The target was a DUF1330 domain-containing protein from Pseudomonadota: MAAYVVITREKTLDPAKLDEYKQVAPATFERHPVMMLASHGRKEVVEGPPIDEILILEFASYDEAIAWYRSPEYQAVSETRLQGGEYRIIITEGLTAM

The starting binder was an antibody Fv, made of heavy and light variable domains: VH: EVQLVQSGAEVKKPGSSVKVSCKASGGTYRNYAISWVRQAPGQGLEWMGAIFLGFEPPNYAQKFQGRVTITADESTSTAYMELSSLRSEDTAVYYCARAKNWSSSLEYWGQGTLVTVSS VL: NFMLTQPHSVSESPGKTVTISCTRSSGSIGGLYTQWYQQRPGSAPTTVIYEDDKRPSGVPDRFSGSIDSSSNSASLTISGLKTEDEADYYCQSRDLSLIQGVFGGGTKLTVL

In silico complex, binder last:
Amino acid sequence: MAAYVVITREKTLDPAKLDEYKQVAPATFERHPVMMLASHGRKEVVEGPPIDEILILEFASYDEAIAWYRSPEYQAVSETRLQGGEYRIIITEGLTAM
Amino acid sequence: EVQLVQSGAEVKKPGSSVKVSCKASGGTYRNYAISWVRQAPGQGLEWMGAIFLGFEPPNYAQKFQGRVTITADESTSTAYMELSSLRSEDTAVYYCARAKNWSSSLEYWGQGTLVTVSS
Amino acid sequence: NFMLTQPHSVSESPGKTVTISCTRSSGSIGGLYTQWYQQRPGSAPTTVIYEDDKRPSGVPDRFSGSIDSSSNSASLTISGLKTEDEADYYCQSRDLSLIQGVFGGGTKLTVL
Repeated sequence: MAAYVVITREKTLDPAKLDEYKQVAPATFERHPVMMLASHGRKEVVEGPPIDEILILEFASYDEAIAWYRSPEYQAVSETRLQGGEYRIIITEGLTAM
Repeated sequence: EVQLVQSGAEVKKPGSSVKVSCKASGGTYRNYAISWVRQAPGQGLEWMGAIFLGFEPPNYAQKFQGRVTITADESTSTAYMELSSLRSEDTAVYYCARAKNWSSSLEYWGQGTLVTVSS
Repeated sequence: NFMLTQPHSVSESPGKTVTISCTRSSGSIGGLYTQWYQQRPGSAPTTVIYEDDKRPSGVPDRFSGSIDSSSNSASLTISGLKTEDEADYYCQSRDLSLIQGVFGGGTKLTVL
């Protein structure tokens, strides 16, 4: 079953650190195939607190999404991301894709 | 089949800029990296930079930092490379190439764009 | 930063086998994928090996790629050499920094 990673930036702390993170983060997917389903598109928070950014990633399975997030490569760059902003990241198993 | 079609050859004077386009057709335009690679006459391939669709800042080779700008327009499936402050040593064929997924492997290559910089 | 070093030229007779090396100066060759590109004179490059050892559709199975961790190198092997294999061959890799993609200097293959 496919799995999804829903990433929201709740608060922006340091845009320069986010730029640094964005330059290095794509390489962490090289051995962890991913499909980006939503990134930098139009958004509206219709209920709840505001957010600055949302991304939705699809992985082939829950275990693969977890393996990417916990990989040494991603964990190394995630420290820069956390200097750049406050985030909520949720990994969830999806339904069977058709 | 994915095809990358680049804009035509250009002749430029030193100190000017050039902007080369790379339009993708066939397949989807999502979840790709577009790299720009140049080749001076009689020389090897030289990586200039790349853009990963969905990630805002492009990645540039240190040699070109400050002179190159890489952008992409997802609505037209077109990537652009602009090189400023042109010198005679920038005379080269400029290629765009697309990686499959987020990997570094270049799967599809454009036909190349000859840029000639002469006084 | 790292370099990929290739021999400047190699030559071999039709029907024989040639191996082109690509040695990485720092960091592990197996850390990220290595690719191989063929470029015939006057043409754009084409991919003959991606993700270390995979062939794109349409590339003959006489082209193979391999990684050797002990020498920190990648190799392109072409068996059953044909005159049409005469071309320049480039290896390519990148590191986690995404600061640059790196090409080897290229190898001119002559089929004699």

All structures and binding outcomes described here were predicted by computation, and none came from an assay. Residues are numbered sequentially along each chain, not by an antibody scheme. Binder residues are marked heavy or light, and unmarked residues belong to the target.

The site ran along a helical stretch from K22 to E30, through a loop containing R31 and V34, into a strand bearing M35 and M36, and on to S39 and H40. The heavy chain covered the hydrophobic part: heavy F55 and heavy W102 both lay against P26, F29 and M36, with heavy F52 on P26 and heavy N31 on the strand. The first hypervariable loop of the light chain, CDR-L1, faced the charged pair E30 and R31. Each round mutated the parent sequence, meaning the best design up to that point, and mutations were carried forward only when they improved on it.

Round 1 combined heavy G54A, light L32R and light L98D, and predicted binding was essentially unchanged. The alanine kept the backbone hydrogen bonds to S39 and H40 and added packing against M36. The arginine exchanged leucine's packing on E30 for a salt bridge and hydrogen-bonded to the A27 backbone, while the aspartate only grazed Q23 and A27. These added contacts brought no net benefit, and the starting design remained the parent sequence.

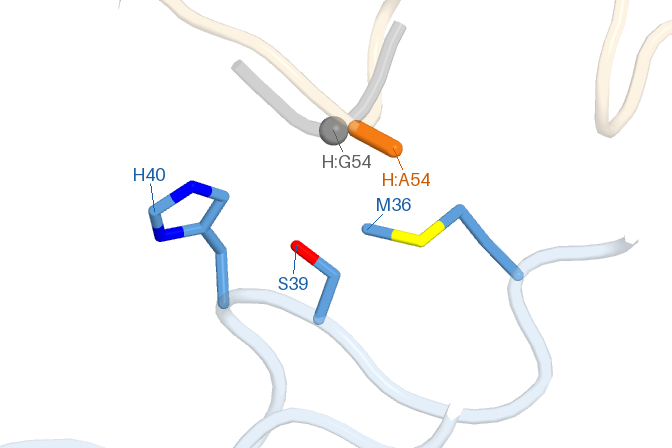
Heavy G54A is shown with the old residue in gray, the new one in orange, and target M36, S39 and H40 in blue. Here and below, any dashes link polar atoms that lie close in one sampled model; the text goes by what most predictions agree on, which may be fewer bonds.

In round 2, heavy W102D, light Y33D and light S97Y were predicted to diminish binding severely. The tryptophan had covered P26, F29, V34 and M36, light Y33 had rested on E30 and R31, and the serine had only brushed Q23. The variant could not be placed reliably, so its contacts were unknown. Putting one carboxylate on a hydrophobic patch and another beside E30 was a plausible cause.

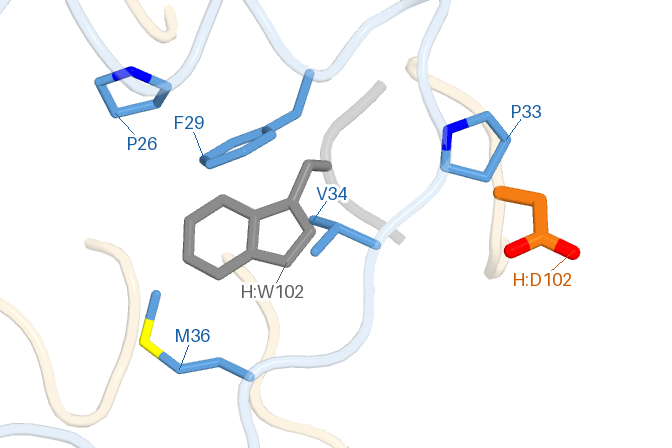
Heavy W102D is shown near P26, F29, P33, V34 and M36, with the variant laid onto the parent's pose.

Round 3 paired light L32K with light Y33E and scored below the parent sequence. Both original side chains had packed against E30, and again no dependable binding geometry emerged. Since a positive charge at light position 32 had been tolerated in round 1, suspicion fell on the glutamate, which E30 could have repelled.

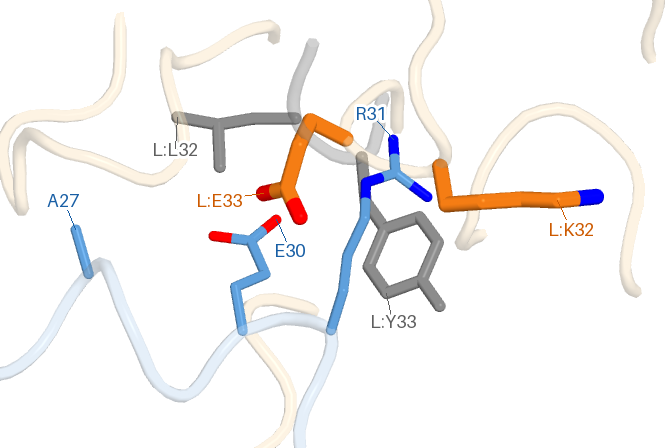
Light Y33E and light L32K are overlaid on the parent's pose beside A27, E30 and R31.

With heavy P58I and heavy S103N in round 4, the modelled interaction got weaker. The proline had made no persistent contact and the serine had scarcely reached E30, so the old contacts did not explain the loss. The variant's placement was uncertain, and a change in loop shape was only one possibility.

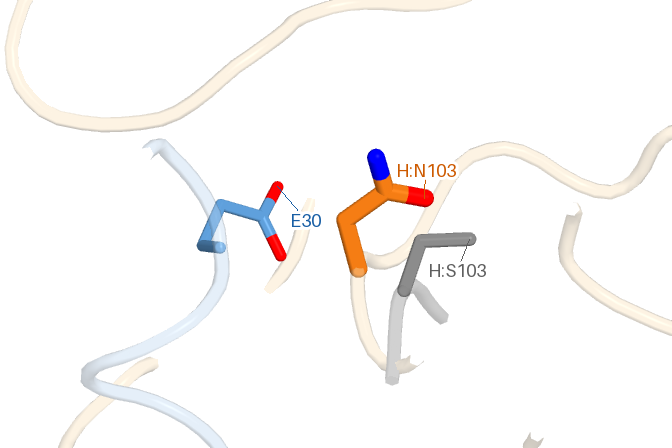
Heavy S103N is shown next to E30.

Round 5 introduced heavy E56D, light L32F and light L98G, and predicted binding was stronger. Where light L32 had packed against E30 alone, the phenylalanine also reached A27. Heavy D56 stayed at the margin near K22 and H40, and light G98 came into faint contact with Q23 and V24. Broader coverage of the helix by the ring was a reasonable explanation, although no mutation was tested alone. All three entered the parent sequence.

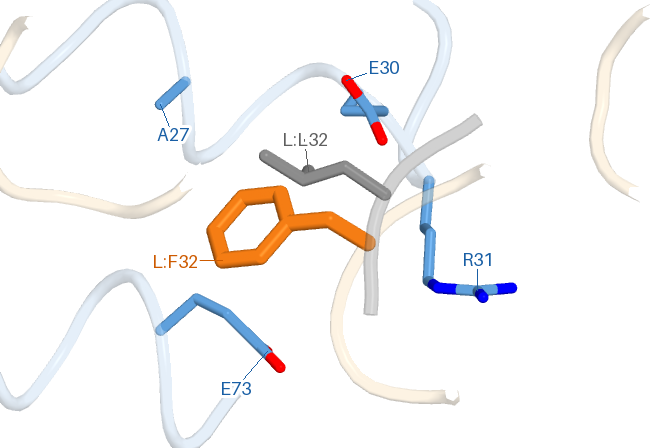
Light L32F is shown with A27, E30, R31 and E73.

Heavy D56S and light R94F, in round 6, were predicted to destabilize the complex greatly. In the parent sequence, light R94 packed against A27 and E30 and formed a salt bridge with the latter, whereas phenylalanine hardly met E30. Heavy position 56 was peripheral before and after, which made the lost charge pair the likelier cause.

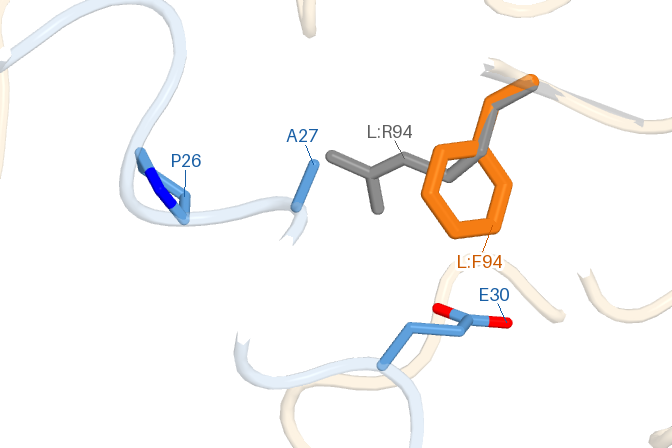
Light R94F is shown with P26, A27 and E30.

Round 7 tested heavy S103I with light G31W, and the variant scored far below the parent sequence. The small original residues had sat just within reach of E30 and R31, respectively. No trustworthy pose was obtained, but the bulky replacements may have crowded this edge of the site or distorted their loops.

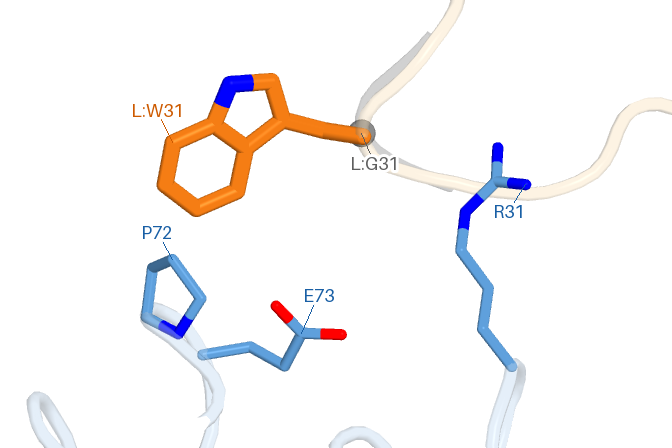
Light G31W is shown near R31, P72 and E73.

In round 8, heavy P57T, light G30T and light T34V were together predicted to boost binding. Heavy P57 had no lasting contact in the parent sequence, whereas threonine packed against K22 and hydrogen-bonded to its backbone. Unlike proline, threonine can donate hydrogen bonds, which may have helped. Light T30 retained the backbone bond to R31, light position 34 stayed off the target, and light F32 lost its packing on A27. The three mutations were carried forward, with their separate contributions unresolved.

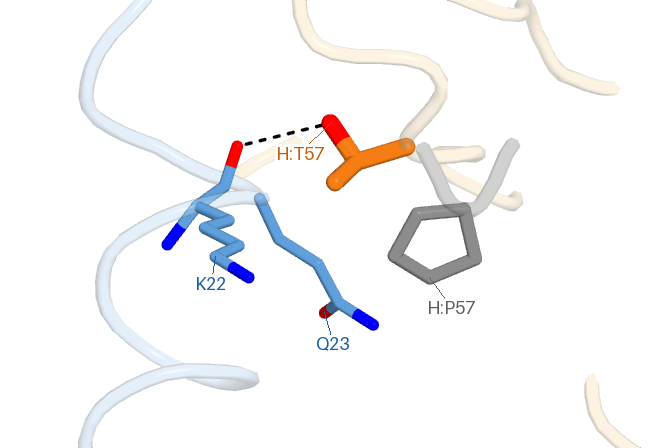
Heavy P57T is shown beside K22 and Q23.

Round 9 brought heavy N31D and light R94W, and the modelled interaction became much weaker. The asparagine had packed against M35 and M36 and bonded to the M36 backbone, while the arginine had paired with E30. The variant had no reliable pose. Aspartate lacks asparagine's amide donor and tryptophan lacks arginine's charge, so either mutation could have removed an anchor.

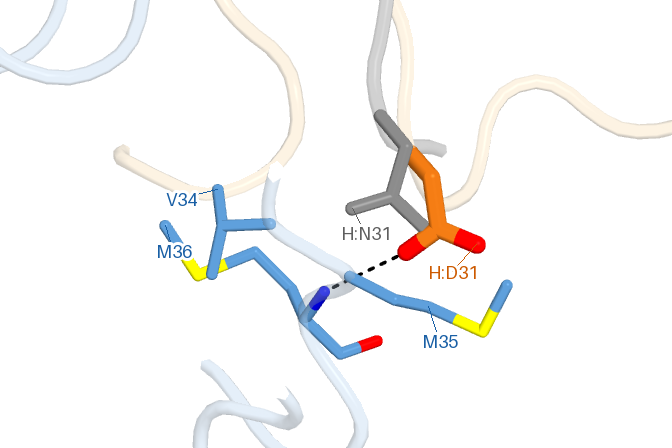
Heavy N31D is shown with V34, M35 and M36.

Light L96N and light I99T followed in round 10 and scored above the parent sequence. The leucine's packing against A27 and E73 disappeared, while threonine settled against V24, which isoleucine had not engaged. Heavy S104 also lost a backbone hydrogen bond to E30, and light R94 its packing on that residue. The contacts alone did not account for the gain, though CDR-L3 may have sat more comfortably along the helix. Both mutations were kept.

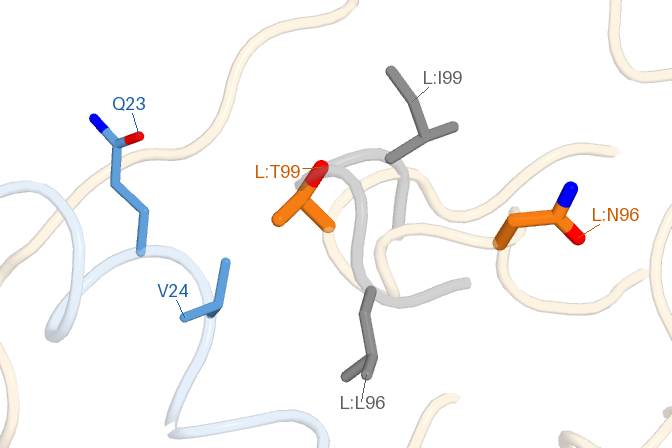
Light L96N and light I99T are shown near Q23 and V24, with the previous binder laid onto the new pose.

Round 11 made heavy T57V, light G31K and light K54E, leaving predicted binding about the same. Valine, similar in shape to threonine, preserved the packing against K22 and Q23, suggesting that the hydroxyl was dispensable by this stage. Light K31 bonded to R31 through its own backbone, and light position 54 remained out of contact. The parent sequence was retained.

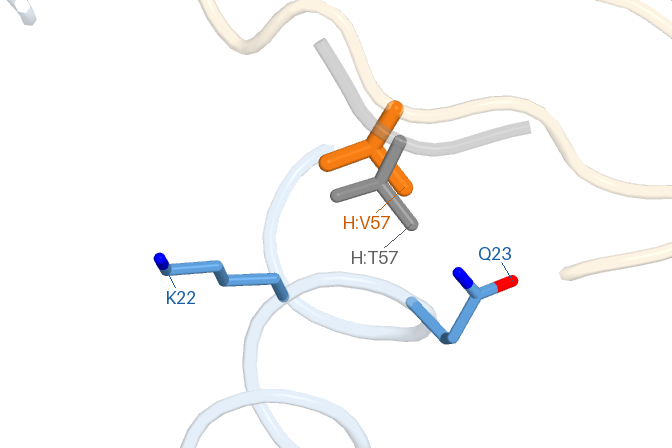
Heavy T57V is shown beside K22 and Q23.

The round 12 variant, with heavy T57A, heavy A99G and heavy S104L, scored about level with the parent sequence. Alanine still packed against K22 but no longer against Q23, leucine gave up the serine's hydrogen bond to E30, and heavy position 99 stayed clear of the target. Neither lost contact appeared essential, but the mutations were not adopted.

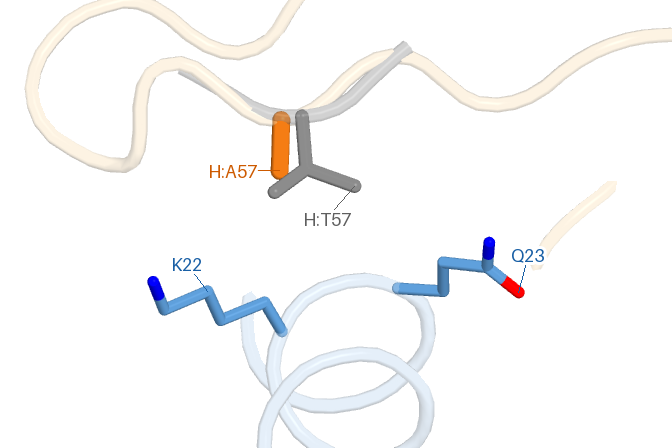
Heavy T57A is shown with K22 and Q23.

In round 13, light T30S, light F32L and light Y33F made predicted binding weaker. Light positions 30 and 33 kept their backbone hydrogen bonds, and the ring at light 33 still lay on E30 and R31. The leucine, however, only skimmed E30, where phenylalanine had packed. That loss was the most visible candidate, and new packing by heavy N59 on Q23 and heavy W102 on P26 apparently did not compensate.

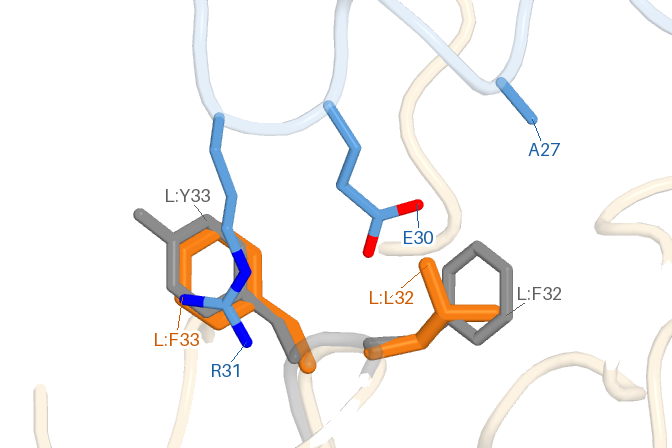
Light Y33F and light F32L are shown with A27, E30 and R31.

Round 14 joined heavy R30S to heavy N31L and was predicted to diminish binding. The arginine had hydrogen-bonded to the S39 backbone, and the asparagine to the M36 backbone while packing along the strand. Neither replacement held a contact, although heavy F55 gained packing on K22. Serine was probably too short, and leucine's side chain could not hydrogen-bond.

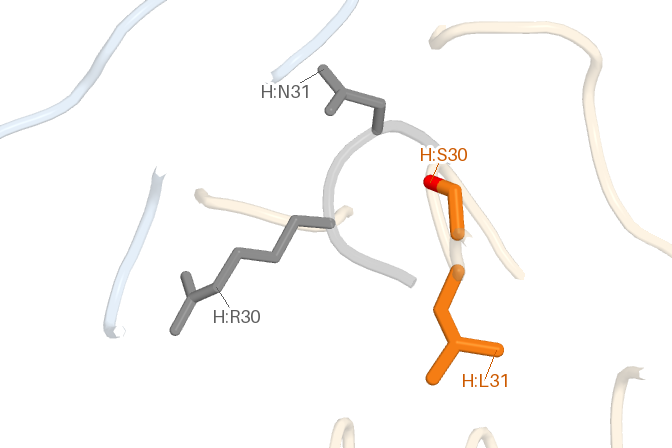
Heavy N31L and heavy R30S are shown with the previous binder laid onto the new pose and no target residue near enough to draw.

Heavy F55Y and light Y33Q, in round 15, left the modelled interaction much as it was. The new tyrosine kept P26 and M36, traded packing on A25 and F29 for K22, and formed hydrogen bonds with K22 and H40. Glutamine preserved the backbone bond and packing with E30 but lost the packing on R31. Gains and losses may have cancelled, and the parent sequence stood.

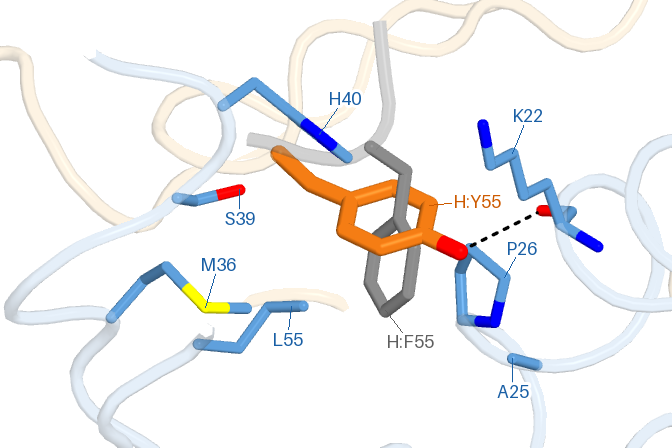
Heavy F55Y is shown among target residues K22, A25, P26, M36, S39, H40 and L55.

Round 16 combined heavy W102F with heavy S104L, which were predicted to stabilize the complex. Phenylalanine covered F29, V34 and M36 as tryptophan had, while leucine again gave up the hydrogen bond to E30. Because heavy S104L had been part of a neutral variant in round 12, a better fit of the smaller ring was plausible, but the contacts did not establish it and neither mutation was isolated. Both joined the parent sequence.

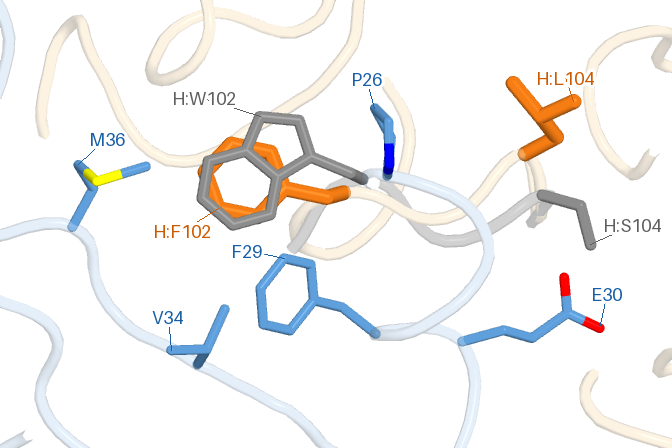
Heavy W102F and heavy S104L are shown with P26, F29, E30, V34 and M36.

With light R94K and light N96S in round 17, predicted binding was far weaker. Lysine kept the salt bridge to E30 but packed against that residue instead of A27, and light F32 lost its own packing on E30. Light position 96 had no regular contact in either form. Positive charge alone therefore seemed insufficient, perhaps because arginine's longer reach and flat guanidinium group organized the surrounding side chains.

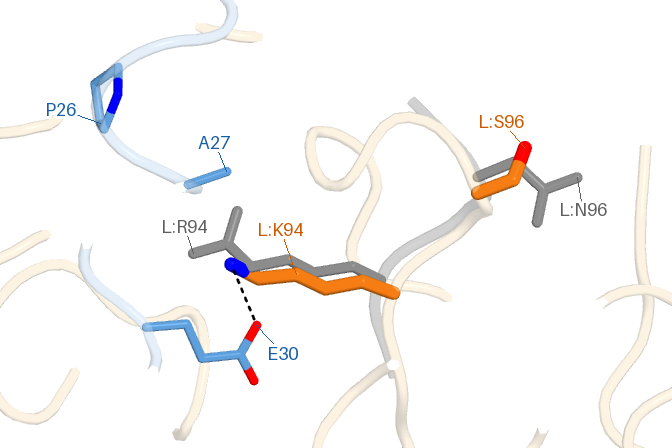
Light R94K and light N96S are shown with P26, A27 and E30.

The best design was the one from round 16, and its predicted binding was far stronger than that of the start, with a confidently modelled interface. It carried E56D, P57T, W102F and S104L in the heavy chain, and G30T, L32F, T34V, L96N, L98G and I99T in the light chain.

Its sequence was: VH: EVQLVQSGAEVKKPGSSVKVSCKASGGTYRNYAISWVRQAPGQGLEWMGAIFLGFDTPNYAQKFQGRVTITADESTSTAYMELSSLRSEDTAVYYCARAKNFSLSLEYWGQGTLVTVSS VL: NFMLTQPHSVSESPGKTVTISCTRSSGSITGFYVQWYQQRPGSAPTTVIYEDDKRPSGVPDRFSGSIDSSSNSASLTISGLKTEDEADYYCQSRDNSGTQGVFGGGTKLTVL

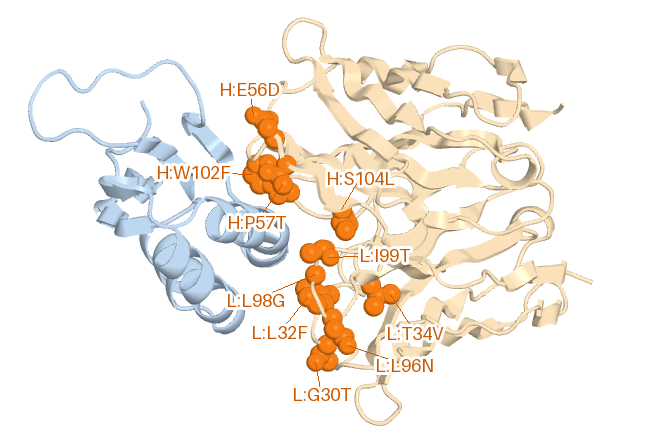
The whole final complex is shown with the target in pale blue, the binder in pale orange, and side chains that differ from the start as orange spheres.

Against this target, the predictions favored aromatic cover for the hydrophobic patch formed by P26, F29, V34 and M36. Phenylalanines at heavy positions 52, 55 and 102 supplied it, with tyrosine tolerated at heavy 55 in one combination. Beside that patch they favored polar groups able to reach the target's backbone, notably heavy N31 on M36, retained together with heavy R30. At E30 they favored arginine at light 94, since every variant that replaced it scored far lower, flanked by phenylalanine at light 32 and an uncharged residue at light 33. Backbone hydrogen bonds from heavy G54, light T30 and light Y33 held the edges, while heavy T57, P58 and N59 and light T99 lined the stretch from K22 to V24.

The predictions disfavored variants with acidic residues facing the hydrophobic patch or E30, with bulky residues at both light 31 and heavy 103, or without the asparagine at heavy 31. Because mutations always came in groups, these preferences remained inferences about individual positions.